Student: The target is the CbiX2 protein from Candidatus Methanoplasma termitum.

Target sequence: MVVGHGSRLPYNKETVTFQADQLTKMGYENVRCAFNEFDEPTVESVFNEMISQDVDEIIVLPLFISLGAHLKNDIPKKIRLADWISEDSLVHDGRSITVRYAAPIGSDPRLTDVIAEKIMGRWQA

Starting binder: SEEEEVAELMEEIGDDMRELLMRLQKMAMKRGPEIRRRIESVMRELMYLFGGFDDEEVELVMAELRRRYEERKAS

This is the structural model for those sequences.
């Protein structure tokens, strides 16, 4: 599940949707988009749907550079994790499902390269 | 209030995003008009794409980043 903030403008949803499509093309299975605010589907609705399916693991990926304290606590609650735990298991209909909360992007030097390219005007060159 | 709204926006984006934007602001202030415009455009894009901000929220954050740069420079 790829999670965006959601926005009254289309840019966040378009970005989250693009990344989910790219991950699907790379061979990842059951890649879904979810949004914290403003847009549908919501994080809660997608998570509840996925735990009702025949799955063993749900990976929740926040498509953020970083999360503030408010959002860092809110998203884990929506996916039934404690606010500082990155992985736990839950039982649904007698099945154990592993839930993993991935880190935001913000510490990856590959993002720095993208930013530098845009500043230099070499993007898509 | 506007001050409270900006404080919430700055908190919502998190530490890594704030530090990144502040570094870009510092870089922009050291450059000529063309490169400064490009850097500021990238800062806005990051907020639109990852922060989910609307036009007003983006401009509030841009003004706050400029204010913080001037405050640090004065100290």
């Amino acid at each position: 599940m790829v999670v965006g903030h959601g926005s009254r403008l289309p840019y966040n949803k378009e970005t989250v949707t693009f990344q989910a499509d790219q991950l699907t093309k790379m061979g990842y299975e059951n890649v879904r988009c979810a949004f914290n605010e403003f847009d549908e589907p919501t994080v809660e609705s997608v998570f509840n749907e996925m735990i009702s399916q025949d799955v063993d693991e749900i990976i929740v990926l926040p498509l953020f550079i970083s999360l503030g304290a408010h959002l860092k606590n809110d998203i884990p609650k929506k996916i039934r994790l404690a606010d500082w735990i990155s992985e736990d298991s839950l039982v649904h209909d007698g099945r154990s499902i592993t839930v993993r909360y991935a880190a935001p992007i913000g510490s990856d030097p590959r993002l720095t390269d993208v930013i530098a390219e845009k500043i230099m005007g070499r993007w898509q060159a | 209030s506007e001050e409270e709204e900006v404080a919430e926006l700055m908190e919502e984006i998190g530490d890594d995003m704030r530090e990144l934007l502040m570094r870009l602001q510092k870089m922009a202030m050291k450059r000529g008009p063309e490169i400064r415009r490009r850097i500021e455009s990238v800062m806005r894009e990051l907020m639109y794409l990852f922060g989910g901000f609307d036009d007003e929220e983006v401009e509030l954050v841009m003004a706050e980043l400029r204010r913080r740069y001037e405050e640090r420079k004065a100290s």

None of these binders has been made or tested, so every structure and binding effect is a prediction.

What do the binder mutations Lys26→Glu and Glu57→Pro do?

Tutor: The design ranks lower than the start. They reverse a charge in helix 2 and put proline in helix 4. Proline can disrupt helices, but neither binder is placed reliably on the target, so contacts offer no explanation.

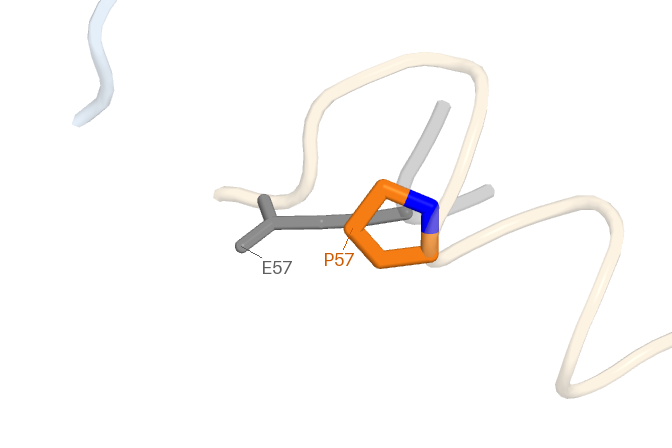
Glu57→Pro, with no target residue in range; close-ups show old side chains in gray, new ones in orange and target residues in blue. In every panel, a dashed line is a polar contact in that particular model; only those that persist from model to model count as bonds in the text.

Student: What about Gly52→Leu, in a loop?

Tutor: It also ranks below the start. The loop may need glycine's flexibility, though the binding position is uncertain with either residue.

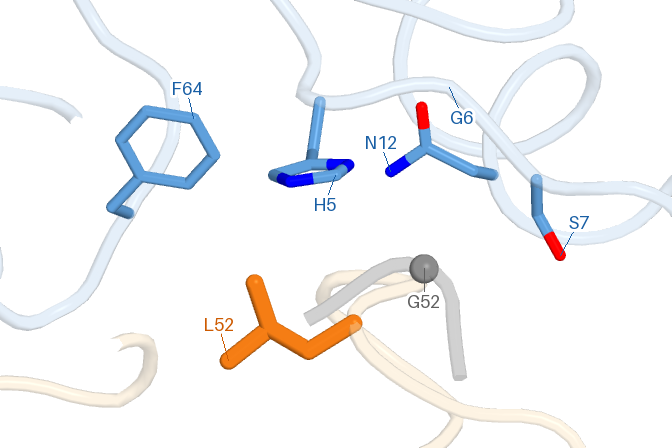
Gly52→Leu, with target His5, Ser7 and Phe64.

Student: And Leu24→Tyr with Arg38→Ile?

Tutor: The pair is expected to reduce affinity. Helix 2 gains an aromatic ring and helix 3 loses a charge, but there is still no dependable interface to interpret.

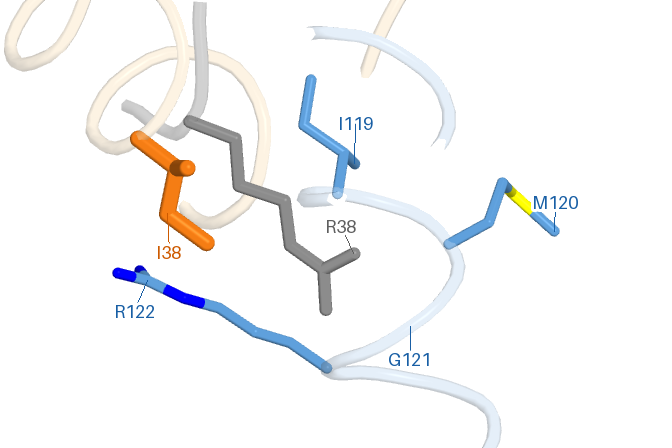
Arg38→Ile, with target Ile119, Met120 and Arg122.

Student: How do Ile35→Ser and Asp54→Arg fare?

Tutor: They rank lower, so the start remains the best design so far. Helix 3 loses a hydrophobic side chain and a loop charge flips. With the docking unresolved, the cause is unclear.

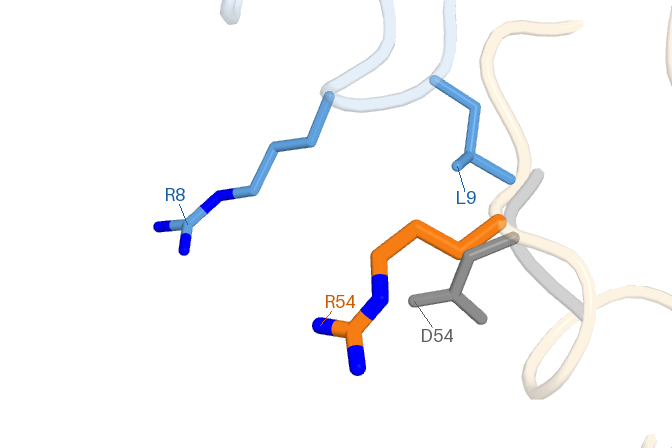
Asp54→Arg, with target Arg8 and Leu9.

Student: What happens with Glu11→Asp and Leu49→Arg?

Tutor: The modelled interaction gets stronger, and both mutations carry forward. The binder now takes a defined position. Arg49, in helix 3, rests against target Thr15 and hydrogen-bonds to it, with a backbone hydrogen bond to target Asn12 as well. Asp11, in helix 1, only grazes target Gly68. Arginine's long, polar-tipped chain plausibly suits this polar patch, although the mutations arrive together.

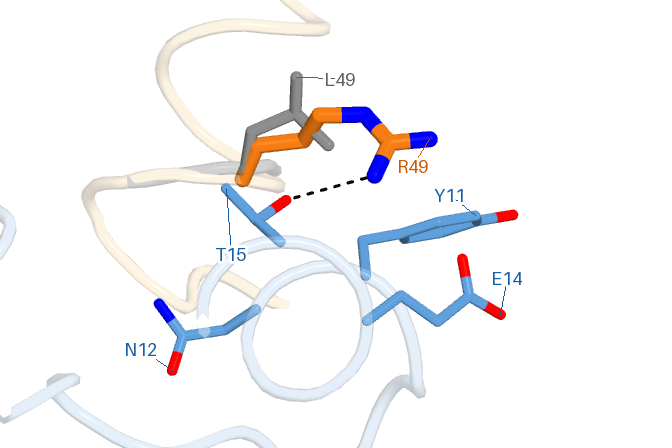
Leu49→Arg, with target Tyr11, Asn12, Glu14 and Thr15.

Student: From there, what about Asp11→Glu, Gly14→Leu and Arg49→Tyr?

Tutor: That design ranks far lower and loses its defined placement. Binder Gly14 sits in a loop skimming target Ser66, Leu67 and Gly68, where leucine may not fit. Replacing Arg49 also removes the side chain that bonds to target Thr15. No single mutation can be blamed.

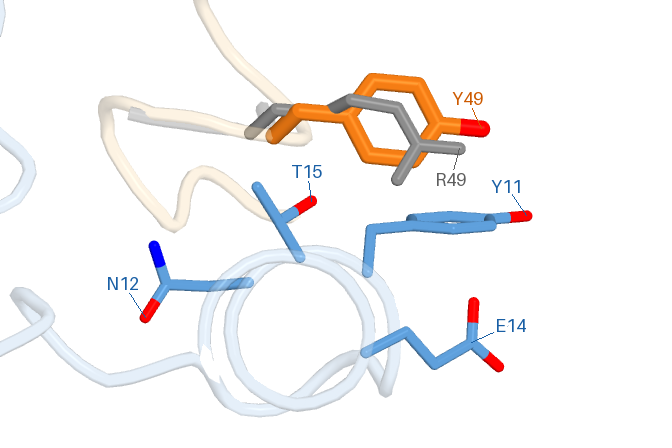
Arg49→Tyr, with target Tyr11, Asn12, Glu14 and Thr15.

Student: And Glu12→Leu with Gly52→Tyr?

Tutor: The modelled interaction gets weaker. In helix 1, Leu12 keeps the hydrogen bond between its backbone and that of target Gly68 and meets target His70, but loses glutamate's bond to target His5. Tyr52 retains a backbone bond to target Ser7 and lies against it, His5 and Leu71. Binder Arg38 also gains a bond to the target's Met120 backbone. These additions apparently fail to repay the loss of glutamate or the flexible glycine.

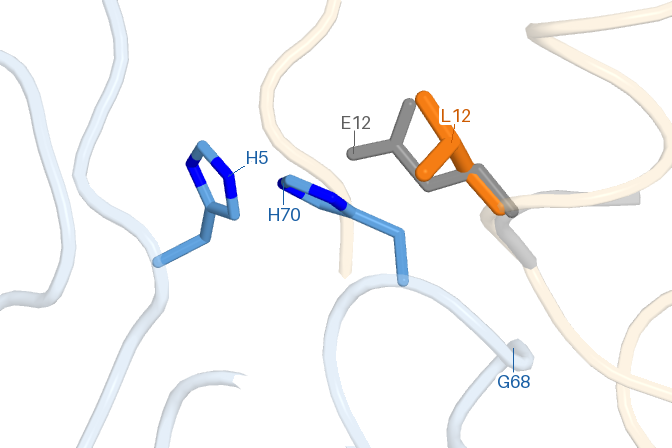
Glu12→Leu, with target His5, Gly68 and His70.

Student: What does Gly51→Asp do?

Tutor: It is expected to enhance affinity and joins the best design so far. Both residues merely brush target His5, so contacts don't explain the gain. Replacing glycine might steady helix 3.

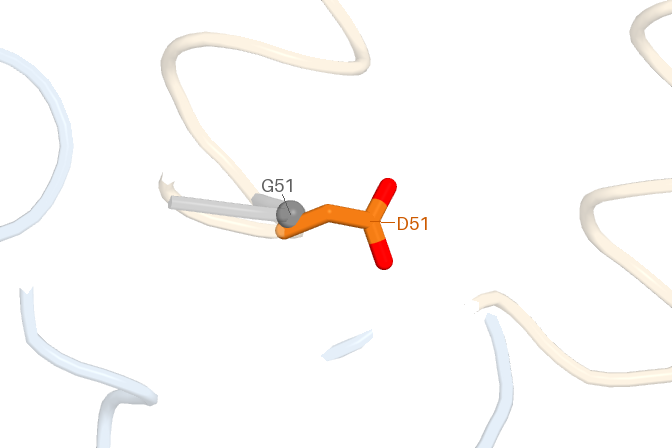
Gly51→Asp, with no target residue near enough to draw.

Student: How about Asp11→Gln, Ile13→Thr and Tyr48→Leu?

Tutor: Together they rank lower. Position 11 stays in faint contact with target Gly68 and Ala69. Position 13 loses its backbone bond to target Ser66, and neighbouring Glu12 loses its bonds to target His5 and Gly68. In helix 3, Tyr48 spans target Leu9 and Tyr11, whereas the smaller leucine reaches only Tyr11. Losses at either site could matter.

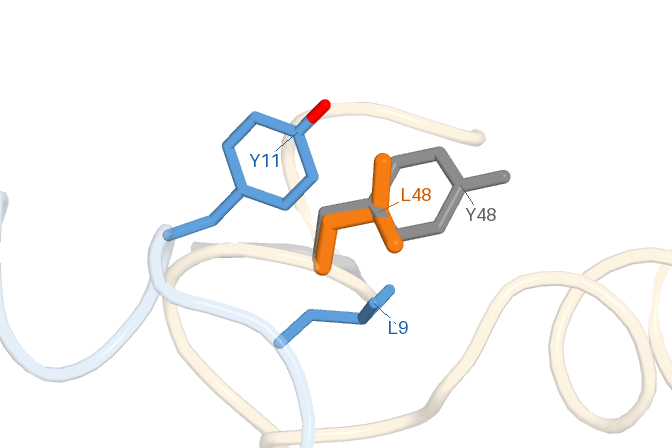
Tyr48→Leu, with target Leu9 and Tyr11.

Student: What comes of Glu12→Tyr, Glu45→Gln and Leu46→Tyr?

Tutor: They are expected to reduce affinity. Tyr12 preserves glutamate's hydrogen bonds and leans on target His5 and Leu71. Tyr46, in helix 3, presses against target Ile65, Leu111 and Ile115, where leucine makes little contact. Binder Arg49 adds contact with target Tyr11 and a salt bridge to target Glu14. However, neutral Gln45 gives up the salt bridge to target Lys118. That loss or the added bulk may be responsible; extra contacts alone don't ensure a better prediction.

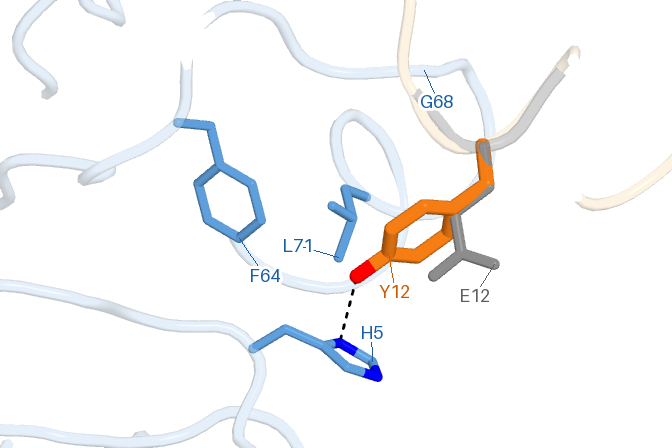
Glu12→Tyr, with target His5, Phe64, Gly68 and Leu71.

Student: And Gly14→Ser, Asp15→Pro and Asp16→Glu?

Tutor: The modelled interaction gets much weaker, with no trustworthy docking left. In the best design so far, this turn into helix 2 runs along target Ser66, with Asp16 making a backbone bond to it and touching target Gly106. Removing glycine and adding proline could distort that backbone fit.

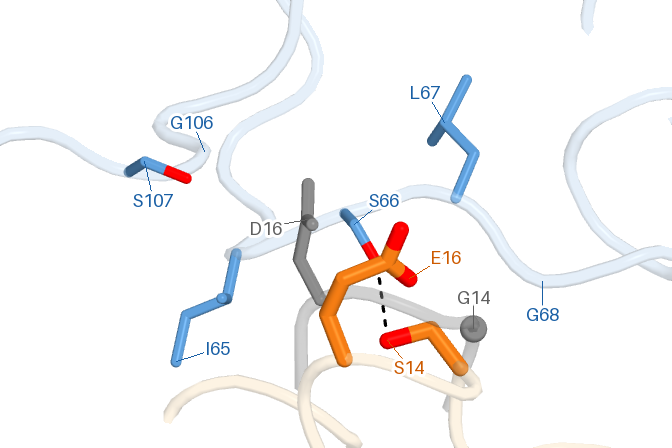
Asp16→Glu and Gly14→Ser, with target Ile65 through Gly68, Gly106 and Ser107.

Student: What about Ile13→Leu, Met17→Phe and Gln25→Ile?

Tutor: This design ranks higher, and all three are kept. Positions 13 and 17 retain their backbone bonds to target Ser66, and Phe17, like methionine, sits against target Ile65. Position 25 has no lasting target contact either way. Also in helix 2, Leu24 now meets target Ile115. A snugger hydrophobic fit is plausible, but the credit can't be divided.

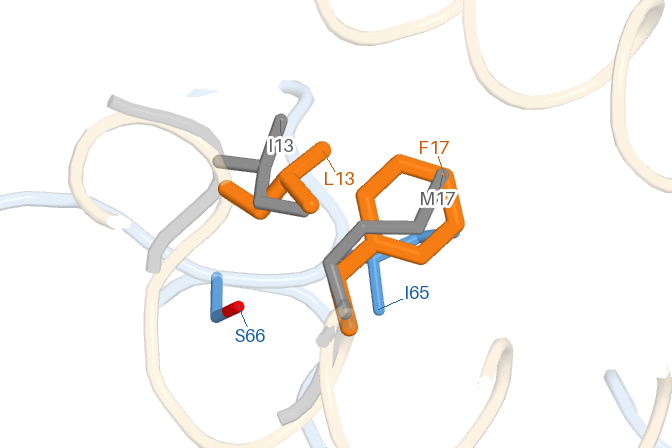
Ile13→Leu and Met17→Phe, with target Ile65 and Ser66.

Student: What does Arg49→Tyr do alone?

Tutor: It weakens the modelled interaction. The ring lies against target Tyr11 and Thr15, and the backbone bond to target Asn12 survives, but the hydrogen bond to Thr15 goes. Aromatic contact seems an inadequate substitute.

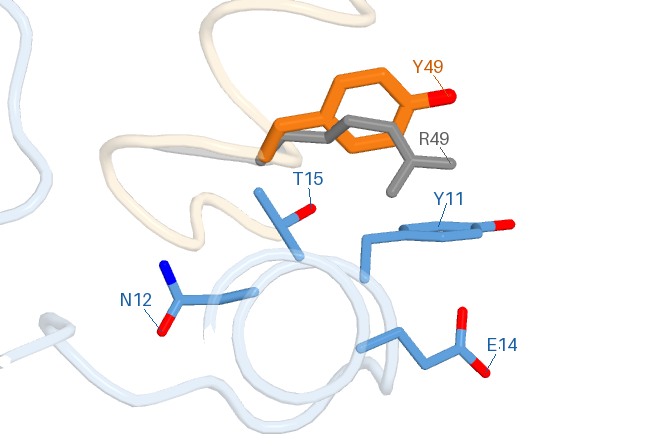
Arg49→Tyr, with target Tyr11, Asn12, Glu14 and Thr15.

Student: And Arg49→Leu, restoring the original residue?

Tutor: That ranks lower too. Leucine touches target Tyr11 and keeps the backbone bond to target Asn12, but lets go of Thr15. Binder Arg38 gains contacts with target Ile119 and Met120 without making up the difference. This single reversal supports a contribution from Arg49 itself.

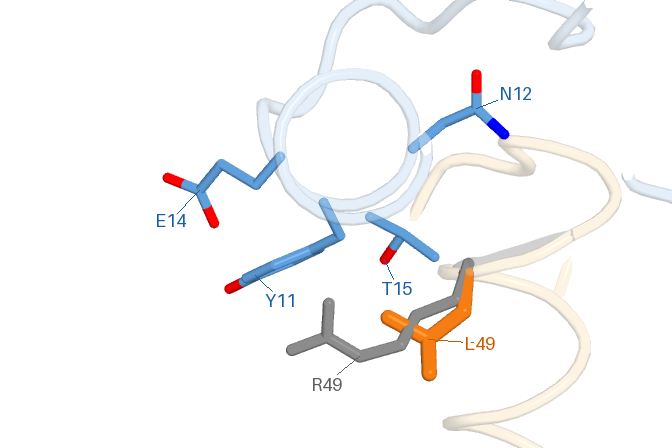
Arg49→Leu, with target Tyr11, Asn12, Glu14 and Thr15.

Student: How does Arg18→Asp fare?

Tutor: It is expected to reduce affinity sharply. Neither residue holds a steady contact with the target, so the interface doesn't explain it. Aspartate favors helices less than arginine and reverses the charge, which might unsettle helix 2.

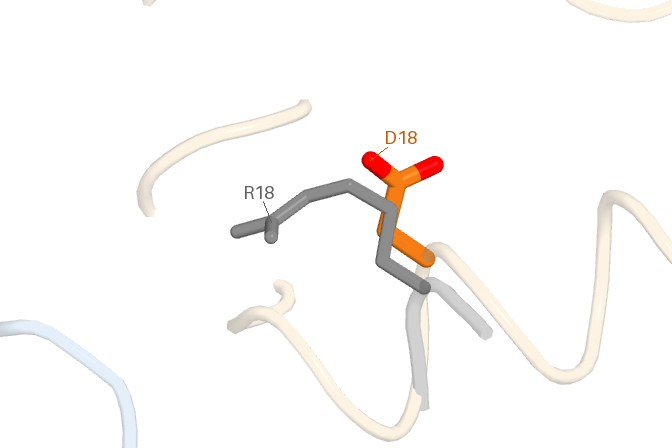
Arg18→Asp, with no target residue near enough to draw.

Student: What about Asp16→Glu, Lys26→Glu and Glu45→Ala?

Tutor: The ranking is essentially unchanged, and they aren't adopted. Glu16 keeps the contacts with target Ser66 and Gly106 but drops a hydrogen bond to target Ser107. Position 26 stays off the interface, and Ala45 cannot pair with target Lys118. Both lost interactions appear dispensable, unless the mutations offset one another.

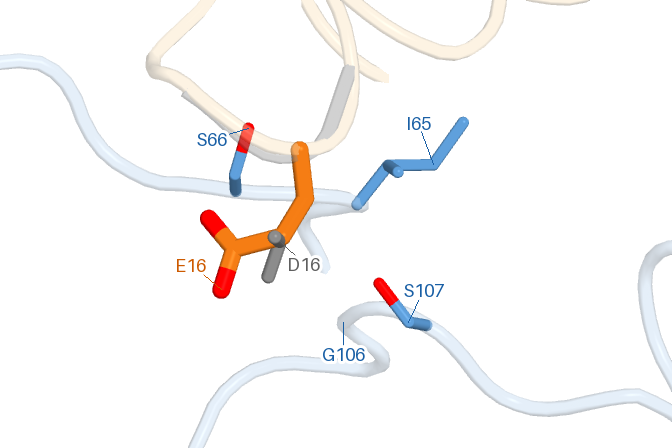
Asp16→Glu, with target Ile65, Ser66, Gly106 and Ser107.

Student: And Ile39→His with Arg49→His?

Tutor: The design ranks far lower. His39, in helix 3, still meets target Ile119. His49 keeps the bonds to target Asn12 and Thr15, while its packing shifts from Thr15 to target Tyr11. Polar histidine may suit Ile119 poorly, or position 49 may need arginine's reach and charge as well as a hydrogen bond.

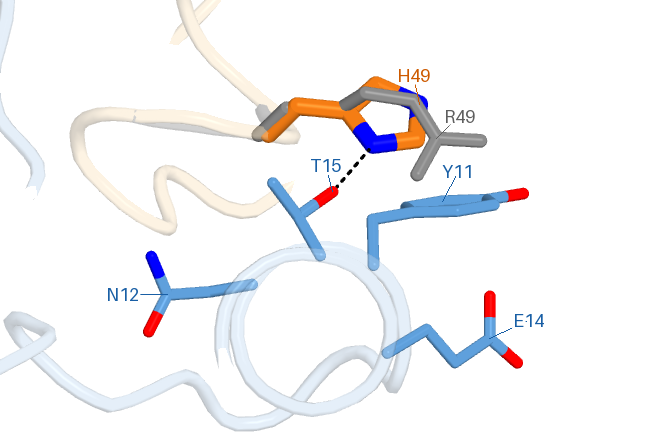
Arg49→His, with target Tyr11, Asn12, Glu14 and Thr15.

Student: Which design is best overall?

Tutor: The one carrying Glu11→Asp, Ile13→Leu, Met17→Phe, Gln25→Ile, Leu49→Arg and Gly51→Asp. It ranks far above the start, and its interface is predicted with moderate confidence.

Its sequence: SEEEEVAELMDELGDDFRELLMRLIKMAMKRGPEIRRRIESVMRELMYRFDGFDDEEVELVMAELRRRYEERKAS

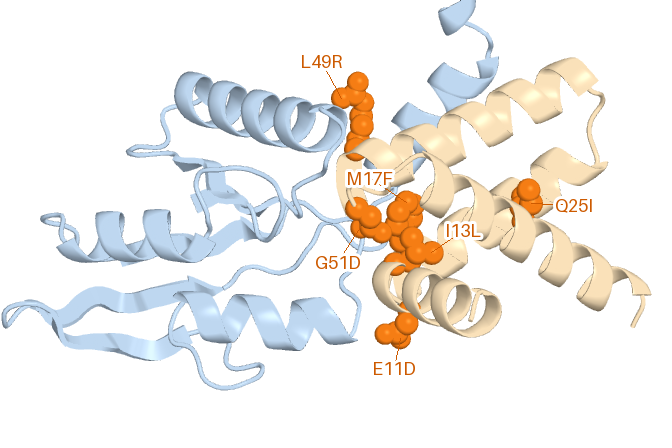
The final complex, with the target pale blue, the binder pale orange and side chains that differ from the start as orange spheres.

Student: So what does this target want from a binder?

Tutor: The predictions favor a hydrophobic centre with polar contacts around it. Binder Leu20, Leu24, Ile39, Val42 and Leu46 cover the target helix bearing Ile115 and Ile119. Binder Phe17 and Phe50 meet target Ile65, with Phe50 also reaching target Leu63 and Ile105.

Backbone hydrogen bonds hold the target's loops: binder Glu12 to Gly68, binder Leu13, Asp16 and Phe17 to Ser66, and binder Gly52 to Ser7. The clearest side-chain preference is arginine at 49, facing target Thr15, over tyrosine or leucine. Beside it, an aromatic ring at 48 appears useful for spanning target Leu9 and Tyr11. Binder Arg18 and Asp51 are favored despite little or no contact, while the Glu45 salt bridge looks optional.

The predictions argue against aspartate at 18 and bulky residues at 52. Less certainly, since the evidence comes from combined mutations, they also disfavor replacing binder Glu12 or Gly14, putting proline at 15, or making position 39 polar.